The starting design is a nanobody set against a plant protein containing a DNA polymerase Y-family little finger domain.

Target: MLVVEHWLNELCEELCERLQSDLNQNKRIAHTLTLHARAFKAGDSESHNKFPSKSCPLRYGAAKMKEDALYLFQAGLRDYLGSCRIKIHGGQHSGWRITSLSVSASKIVPIPSVSSY

Starting nanobody: QVQLQESGGGLVQTGGSLRLSCKASGRTSNLDIMAWSRQAPGKQREFVASISRSGKLIYYSGSVKGRFTVSRDNAKETVYLQMNDLKPEDSAVYYCAADEFTVSLNGGLDYKYWGRGTQVTVSS

The two are predicted to dock like this:
Amino acid sequence: MLVVEHWLNELCEELCERLQSDLNQNKRIAHTLTLHARAFKAGDSESHNKFPSKSCPLRYGAAKMKEDALYLFQAGLRDYLGSCRIKIHGGQHSGWRITSLSVSASKIVPIPSVSSY
Amino acid sequence: QVQLQESGGGLVQTGGSLRLSCKASGRTSNLDIMAWSRQAPGKQREFVASISRSGKLIYYSGSVKGRFTVSRDNAKETVYLQMNDLKPEDSAVYYCAADEFTVSLNGGLDYKYWGRGTQVTVSS
């Protein structure tokens, strides 16, 4: 969990900087934040790719984006472990790991221009 | 539309070096992560290296780490792959790939845009 949170923080710092630069240069706002992950569980064949993508409204600011990304990850993880419900309670079955993690922004729309007449 | 065009492939002796380039054109302002992959005849395509737009997030496959270096020049919208100490098993078509407003921990093979590829042949 700490390792994943560290990874999310680094990804969010990069995405946030990129989005702020795009807003300043191209006057566009992204509205949707999406988290995608892949997980692997030892001893359970073909259960990879079951980690559901999660989305929420995008909030600008590194602190807010990190909070939202962690929430999305936790929601996705809860659903993923729900398919192995009996194992969530045991804690002894921490035989899963995250093999891929990404955050993305979408629904990027121009800010309406205000005439400077 | 984004178009990716690789260059710099060719024939080289074992132990030699090549530098690949990939230039992005079109609506490049959306691009964030860029990556290299390769595919040898009869093999599955495999990830080689990736680099985020800031250059802060760089990832290499284990088979090339220490021998290959990825870099990018955002002013030219170009990503590079410096390949040193080349081996015959590095022979493949090398593909450039990119994605929009997406930052990833590892590159995988799920990219929105792909180039046509450039052949690298390493002779014994």

Numbering runs sequentially along each chain, with no antibody scheme. The nanobody's CDR3 lies along a target strand, pairing backbone to backbone with target Leu101, Val103 and Ala105 while its side chains reach a neighbouring helix. CDR1 and CDR2 face that helix around target Glu14 and Arg18.

Every structure and effect here comes from a model's assessment of the interface, and none is measured. Each design is built on, and compared with, the best so far, called the reference. Mutations are always in the nanobody.

## Design 1: Asp32Asn

Problem: Asp32 in CDR1 rests against target Arg18 but is also near the like-charged target Glu14. What happens without its charge?

Solution: Predicted affinity is lower. Asn32 still meets Arg18 and hydrogen bonds to the Glu14 backbone, so attraction to the arginine probably outweighed repulsion from the glutamate.

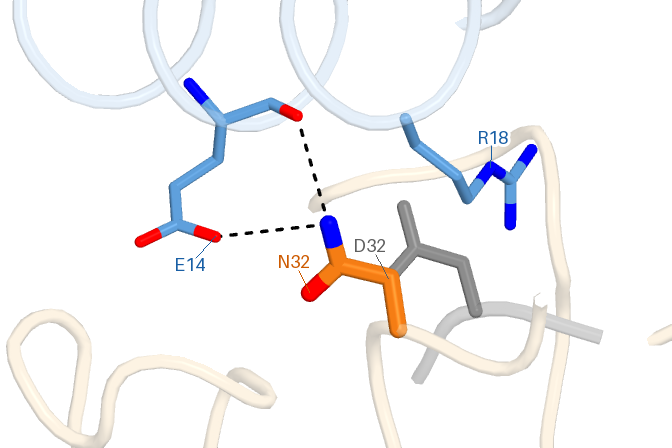
Asp32Asn beside target Glu14 and Arg18, with the old side chain gray, the new one orange and target residues blue. In every panel, a dashed line is a polar contact in that particular model; the text follows the consensus of the predictions, so the two can differ.

## Design 2: Leu31Arg and Phe101Tyr

Problem: Leu31 only grazes target Arg18, while Phe101 nestles among target Arg18, Leu19, Asp22, Ala105 and Ile108. How do more polar replacements fare?

Solution: The pair brings a large predicted loss. Tyr101 hydrogen bonds to target Asp22 and Arg28 but loses the Arg18 contact, and Arg31 stays peripheral. The hydroxyl may unsettle the ring, or the added charge may be unwelcome near Arg18.

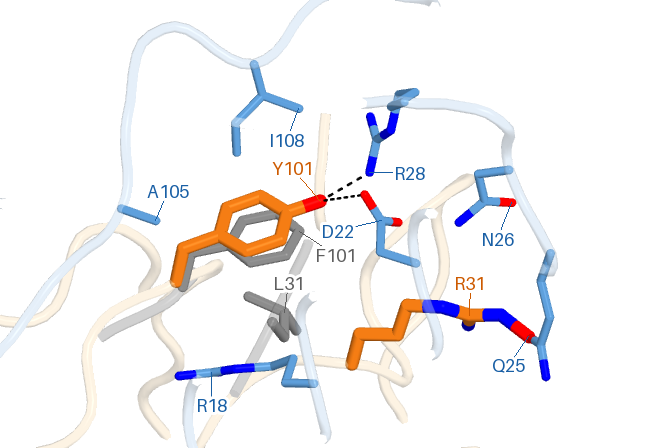
Leu31Arg and Phe101Tyr, with target residues including Arg18, Asp22 and Arg28.

## Design 3: Ser52Asp and Lys56Gly

Problem: In CDR2, Ser52 hydrogen bonds to target Glu14, and Lys56 has no lasting contact. What if both change?

Solution: Predicted affinity is much lower. The nanobody shifts, leaving Asp52 away from Glu14 and just brushing target Arg18. Repulsion between the carboxylates is plausible, though the glycine may also loosen the loop.

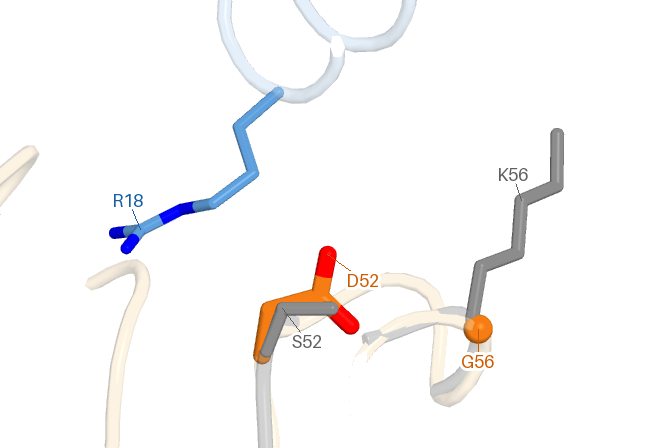
Ser52Asp and Lys56Gly near target Arg18, with the old binder laid onto the new pose.

## Design 4: Thr102Gly

Problem: Thr102 in CDR3 leans on target Ser104. Does this small side chain matter?

Solution: Removing it is expected to reduce affinity sharply. Gly102 makes only glancing contacts, and the nanobody's Val103 loses touch with target Leu15. A side chain here probably both fills space and steadies the paired strand.

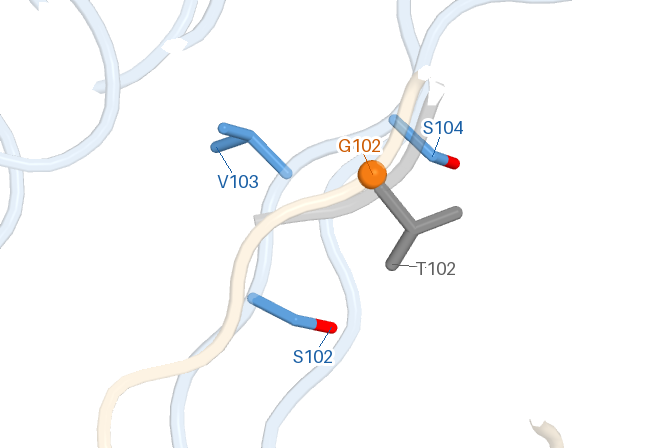
Thr102Gly against target Ser102, Val103 and Ser104.

## Design 5: Ser54Gly

Problem: Ser54 hydrogen bonds to target Glu14 through both backbone and side chain. What does glycine do here?

Solution: The mutation is predicted to be deleterious. The backbone bond survives, so the missing hydroxyl bond is the likely cost.

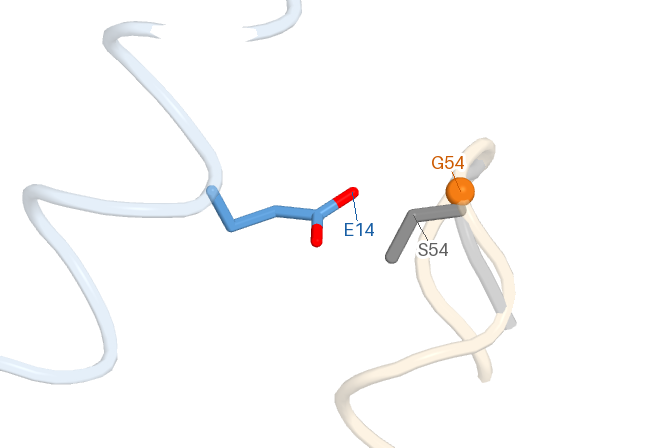
Ser54Gly beside target Glu14.

## Design 6: Ser52Val and Arg53Gly

Problem: Ser52 bonds to target Glu14, and Arg53 lies against the like-charged target Arg18. What follows from replacing both?

Solution: The combination is predicted to be neutral, and the reference stays. Val52 touches Glu14 without a hydrogen bond, the arginine pairing disappears, and the nanobody's Asn30 gains a bond to Arg18. Losses and gains may cancel.

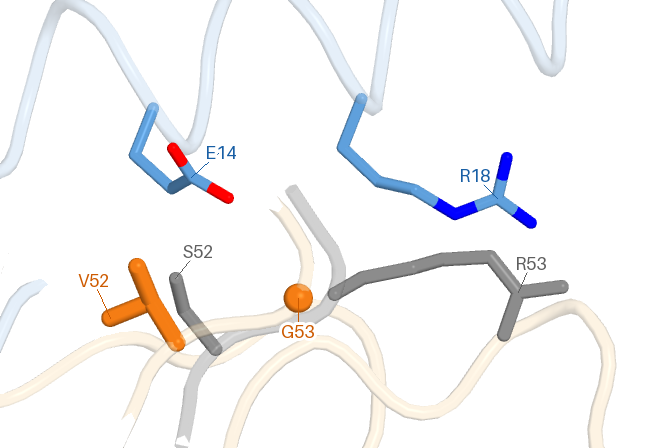
Ser52Val and Arg53Gly near target Glu14 and Arg18.

## Design 7: Ser52Asp and Leu105Pro

Problem: Leu105 touches target Trp7 and pairs with the backbone of target Leu101. How does proline there fare alongside an aspartate replacing Ser52, the partner of target Glu14?

Solution: The predicted loss is large, and the model cannot place the nanobody reliably. Proline lacks the amide hydrogen used in strand pairing, but Ser52Asp also appeared in an earlier large predicted loss, so either could be responsible.

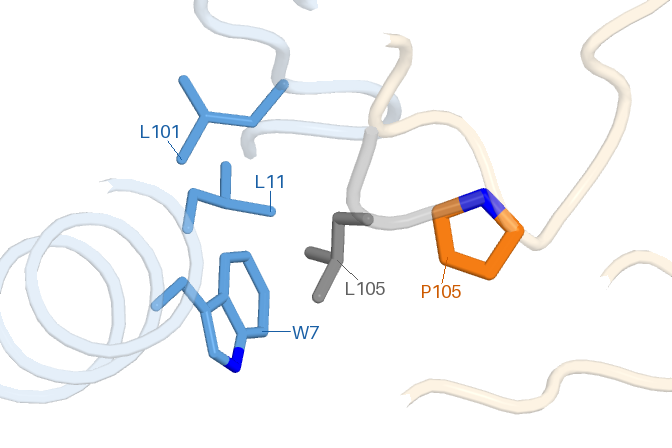
Leu105Pro near target Trp7, Leu11 and Leu101, with the variant laid onto the earlier design's pose.

## Design 8: Leu57Tyr

Problem: Leu57 in CDR2 lies against target Glu10 and Glu14. What does a larger, aromatic side chain do?

Solution: Predicted affinity is higher, and this becomes the reference. Tyr57 spans target Glu14, Glu17 and Arg18 and hydrogen bonds to Glu17. A broad ring with a polar tip seems to suit these long, charged side chains. Elsewhere, the nanobody's Ser52 loses its Glu14 bond, while Thr102 gains bonds to target Arg18 and Ser104.

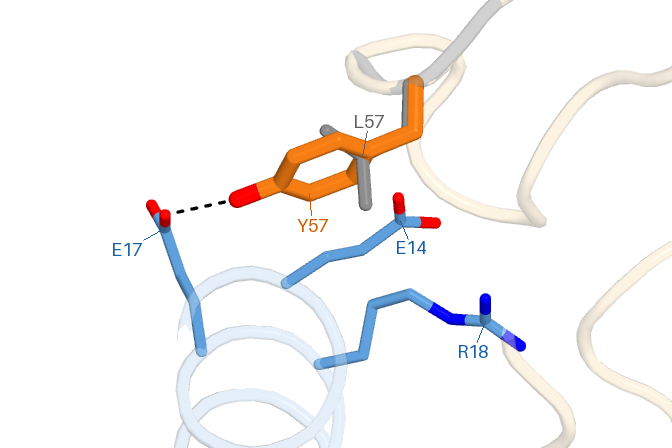
Leu57Tyr with target Glu14, Glu17 and Arg18, the old binder laid onto the new pose.

## Design 9: Asn30Thr and Leu105Ile

Problem: Asn30 hydrogen bonds to target Arg28, and Leu105 contacts target Trp7 and Leu101. What is the effect of two beta-branched replacements?

Solution: Together they are expected to reduce affinity greatly. Ile105 keeps the strand pairing, but Thr30 loses the Arg28 bond and the nanobody shifts, breaking Tyr57's bond to target Glu17. Losing the CDR1 anchor may contribute, though neither mutation is tested alone.

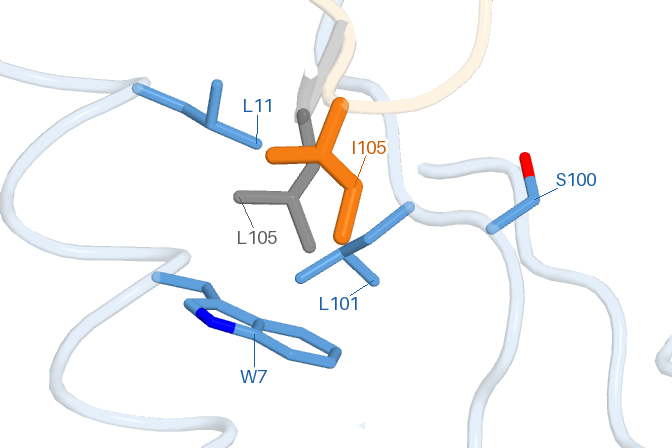
Leu105Ile among target Trp7, Leu11 and Leu101.

## Design 10: Lys56Leu and Glu100Lys

Problem: In the current reference, Lys56 forms a salt bridge with target Glu17, while Glu100 touches target Ile108 and bonds through its backbone to target Arg18. What if one charge is removed and the other reversed?

Solution: Predicted affinity falls steeply, with no dependable placement of the nanobody. Leucine cannot form the salt bridge, and Lys100 would bring positive charge near Arg18. Either could explain the result.

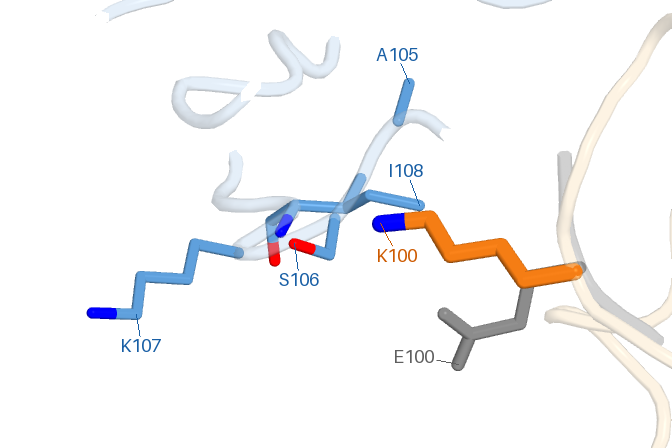
Glu100Lys near target Lys107 and Ile108, with the variant laid onto the earlier design's pose.

## Design 11: Tyr59Asp and Asp110Ser

Problem: Tyr59 hydrogen bonds to target Glu14, and Asp110 to target Ser102. How do shorter side chains fare?

Solution: This pair is predicted to be strongly deleterious. Neither new residue holds a contact, and the nanobody shifts, losing the bridge from its Asp32 to target Arg18. Another acid near Glu14 could be the cause, as could the missing Ser102 bond.

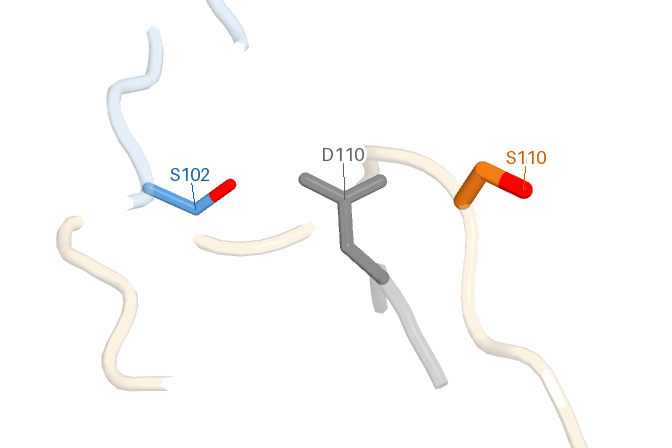
Asp110Ser beside target Ser102.

## Design 12: Tyr59Asn and Thr102Leu

Problem: Tyr59 bonds to target Glu14, and Thr102 to target Ser104 and Arg18. What do asparagine and leucine do in their places?

Solution: The result is a predicted gain, and both mutations enter the reference. Asn59 makes no lasting contact. Leu102 keeps the backbone bond to Arg18 and rests on target Ser104, while the nanobody's own Ser104 gains a bond to target Ser102. Fuller coverage of the strand is a plausible reason, consistent with the glycine result, but leucine's share is not isolated.

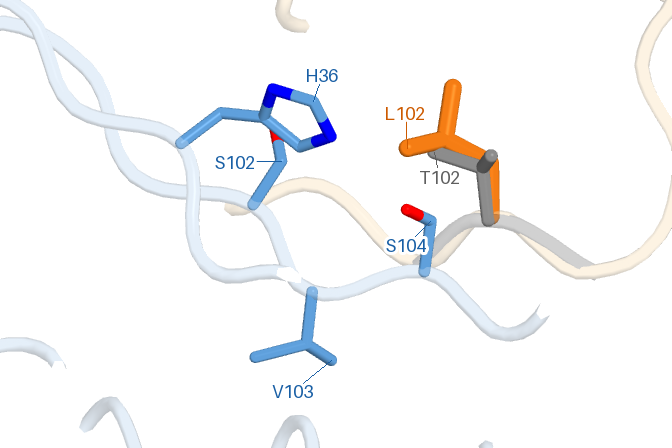
Thr102Leu with target His36, Ser102, Val103 and Ser104.

## Design 13: Leu105Arg

Problem: Leu105 now contacts target Trp7, Leu11 and Leu101. How does a charged residue fare on this hydrophobic patch?

Solution: Predicted affinity is essentially unchanged, so leucine stays. Arg105 keeps the backbone pairing and still touches Trp7 and Leu11, probably because its aliphatic stem can stand in for leucine.

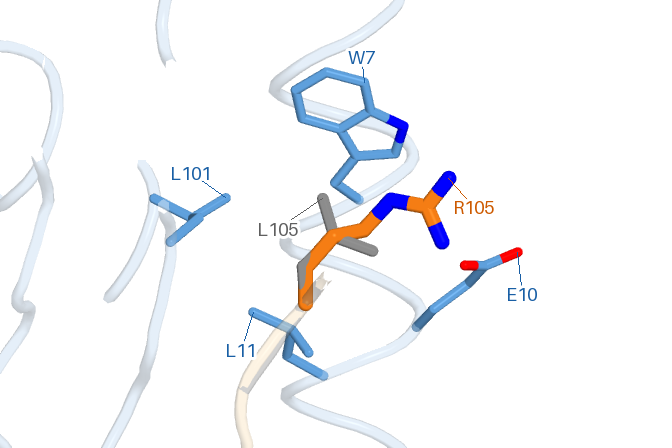
Leu105Arg near target Trp7, Glu10, Leu11 and Leu101.

## Design 14: Asp32Glu

Problem: Asp32 forms a salt bridge with target Arg18. What happens with the same charge on a longer side chain?

Solution: A large loss is predicted, and the binding pose becomes uncertain, leaving no contacts to explain it. Taken with Asp32Asn, this suggests that both charge and length matter here.

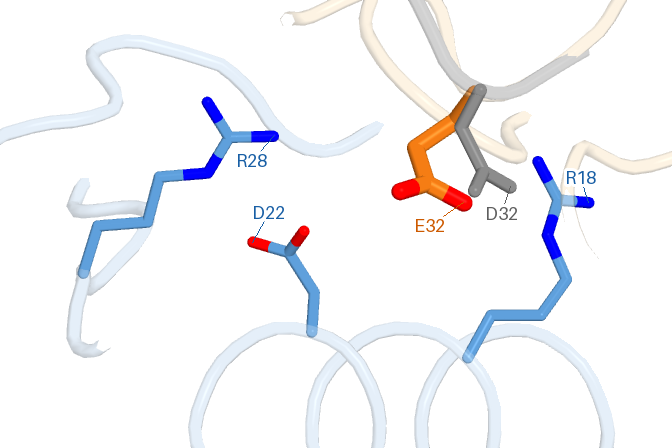
Asp32Glu near target Arg18, Asp22 and Arg28, with the variant laid onto the earlier design's pose.

## Design 15: Tyr57Lys

Problem: Tyr57 covers target Glu14, Glu17 and Arg18. How does a positive charge compare with the ring?

Solution: Lysine is expected to reduce affinity. It forms a salt bridge with Glu17 but loses Arg18, and the nanobody's Lys56 loses its own bridge to Glu17. The lysine apparently takes over an existing interaction while covering less of the helix.

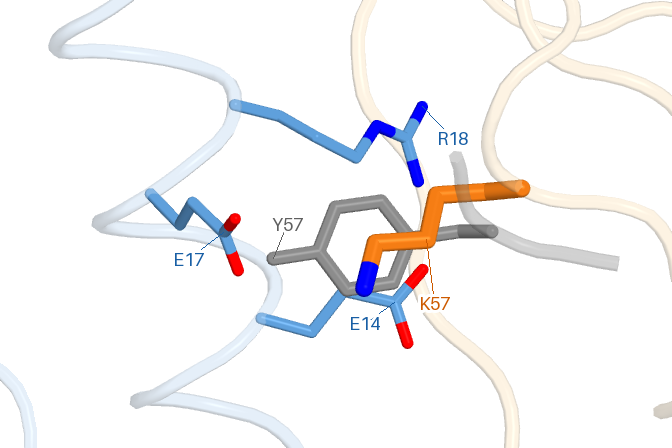
Tyr57Lys beside target Glu14, Glu17 and Arg18.

## The final design

Design 12 is the best overall, carrying Leu57Tyr, Tyr59Asn and Thr102Leu. Its interface is modelled with confidence, and its predicted affinity is much higher than that of the start.

Final nanobody: QVQLQESGGGLVQTGGSLRLSCKASGRTSNLDIMAWSRQAPGKQREFVASISRSGKYINYSGSVKGRFTVSRDNAKETVYLQMNDLKPEDSAVYYCAADEFLVSLNGGLDYKYWGRGTQVTVSS

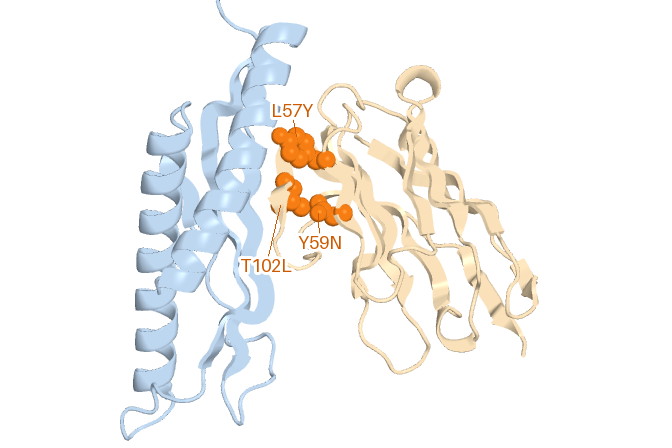
The final complex, with the target pale blue, the binder pale orange and side chains that differ from the start as orange spheres.

## What this target wants

The predictions favor a CDR3 that pairs with the target's strand and lays hydrophobic side chains beside it: Phe101 between helix and strand, Leu102 over target Ser104, and Val103 against target Leu11 and Leu15. Position 105 accepts leucine or arginine next to target Trp7, with the backbone pairing intact.

On the charged helix, they favor Tyr57 across target Glu14, Glu17 and Arg18, the short acid Asp32 opposite Arg18, and serine over glycine at 54. The best design also keeps Lys56 for target Glu17, Asn30 for target Arg28 and Asp110 for target Ser102, although these are changed only in pairs.

The clearest things to avoid are glycine at 102, asparagine or glutamate at 32, and lysine at 57. Paired mutations also caution against new acids near target Glu14, proline in the pairing strand, tyrosine at 101 and lysine at 100.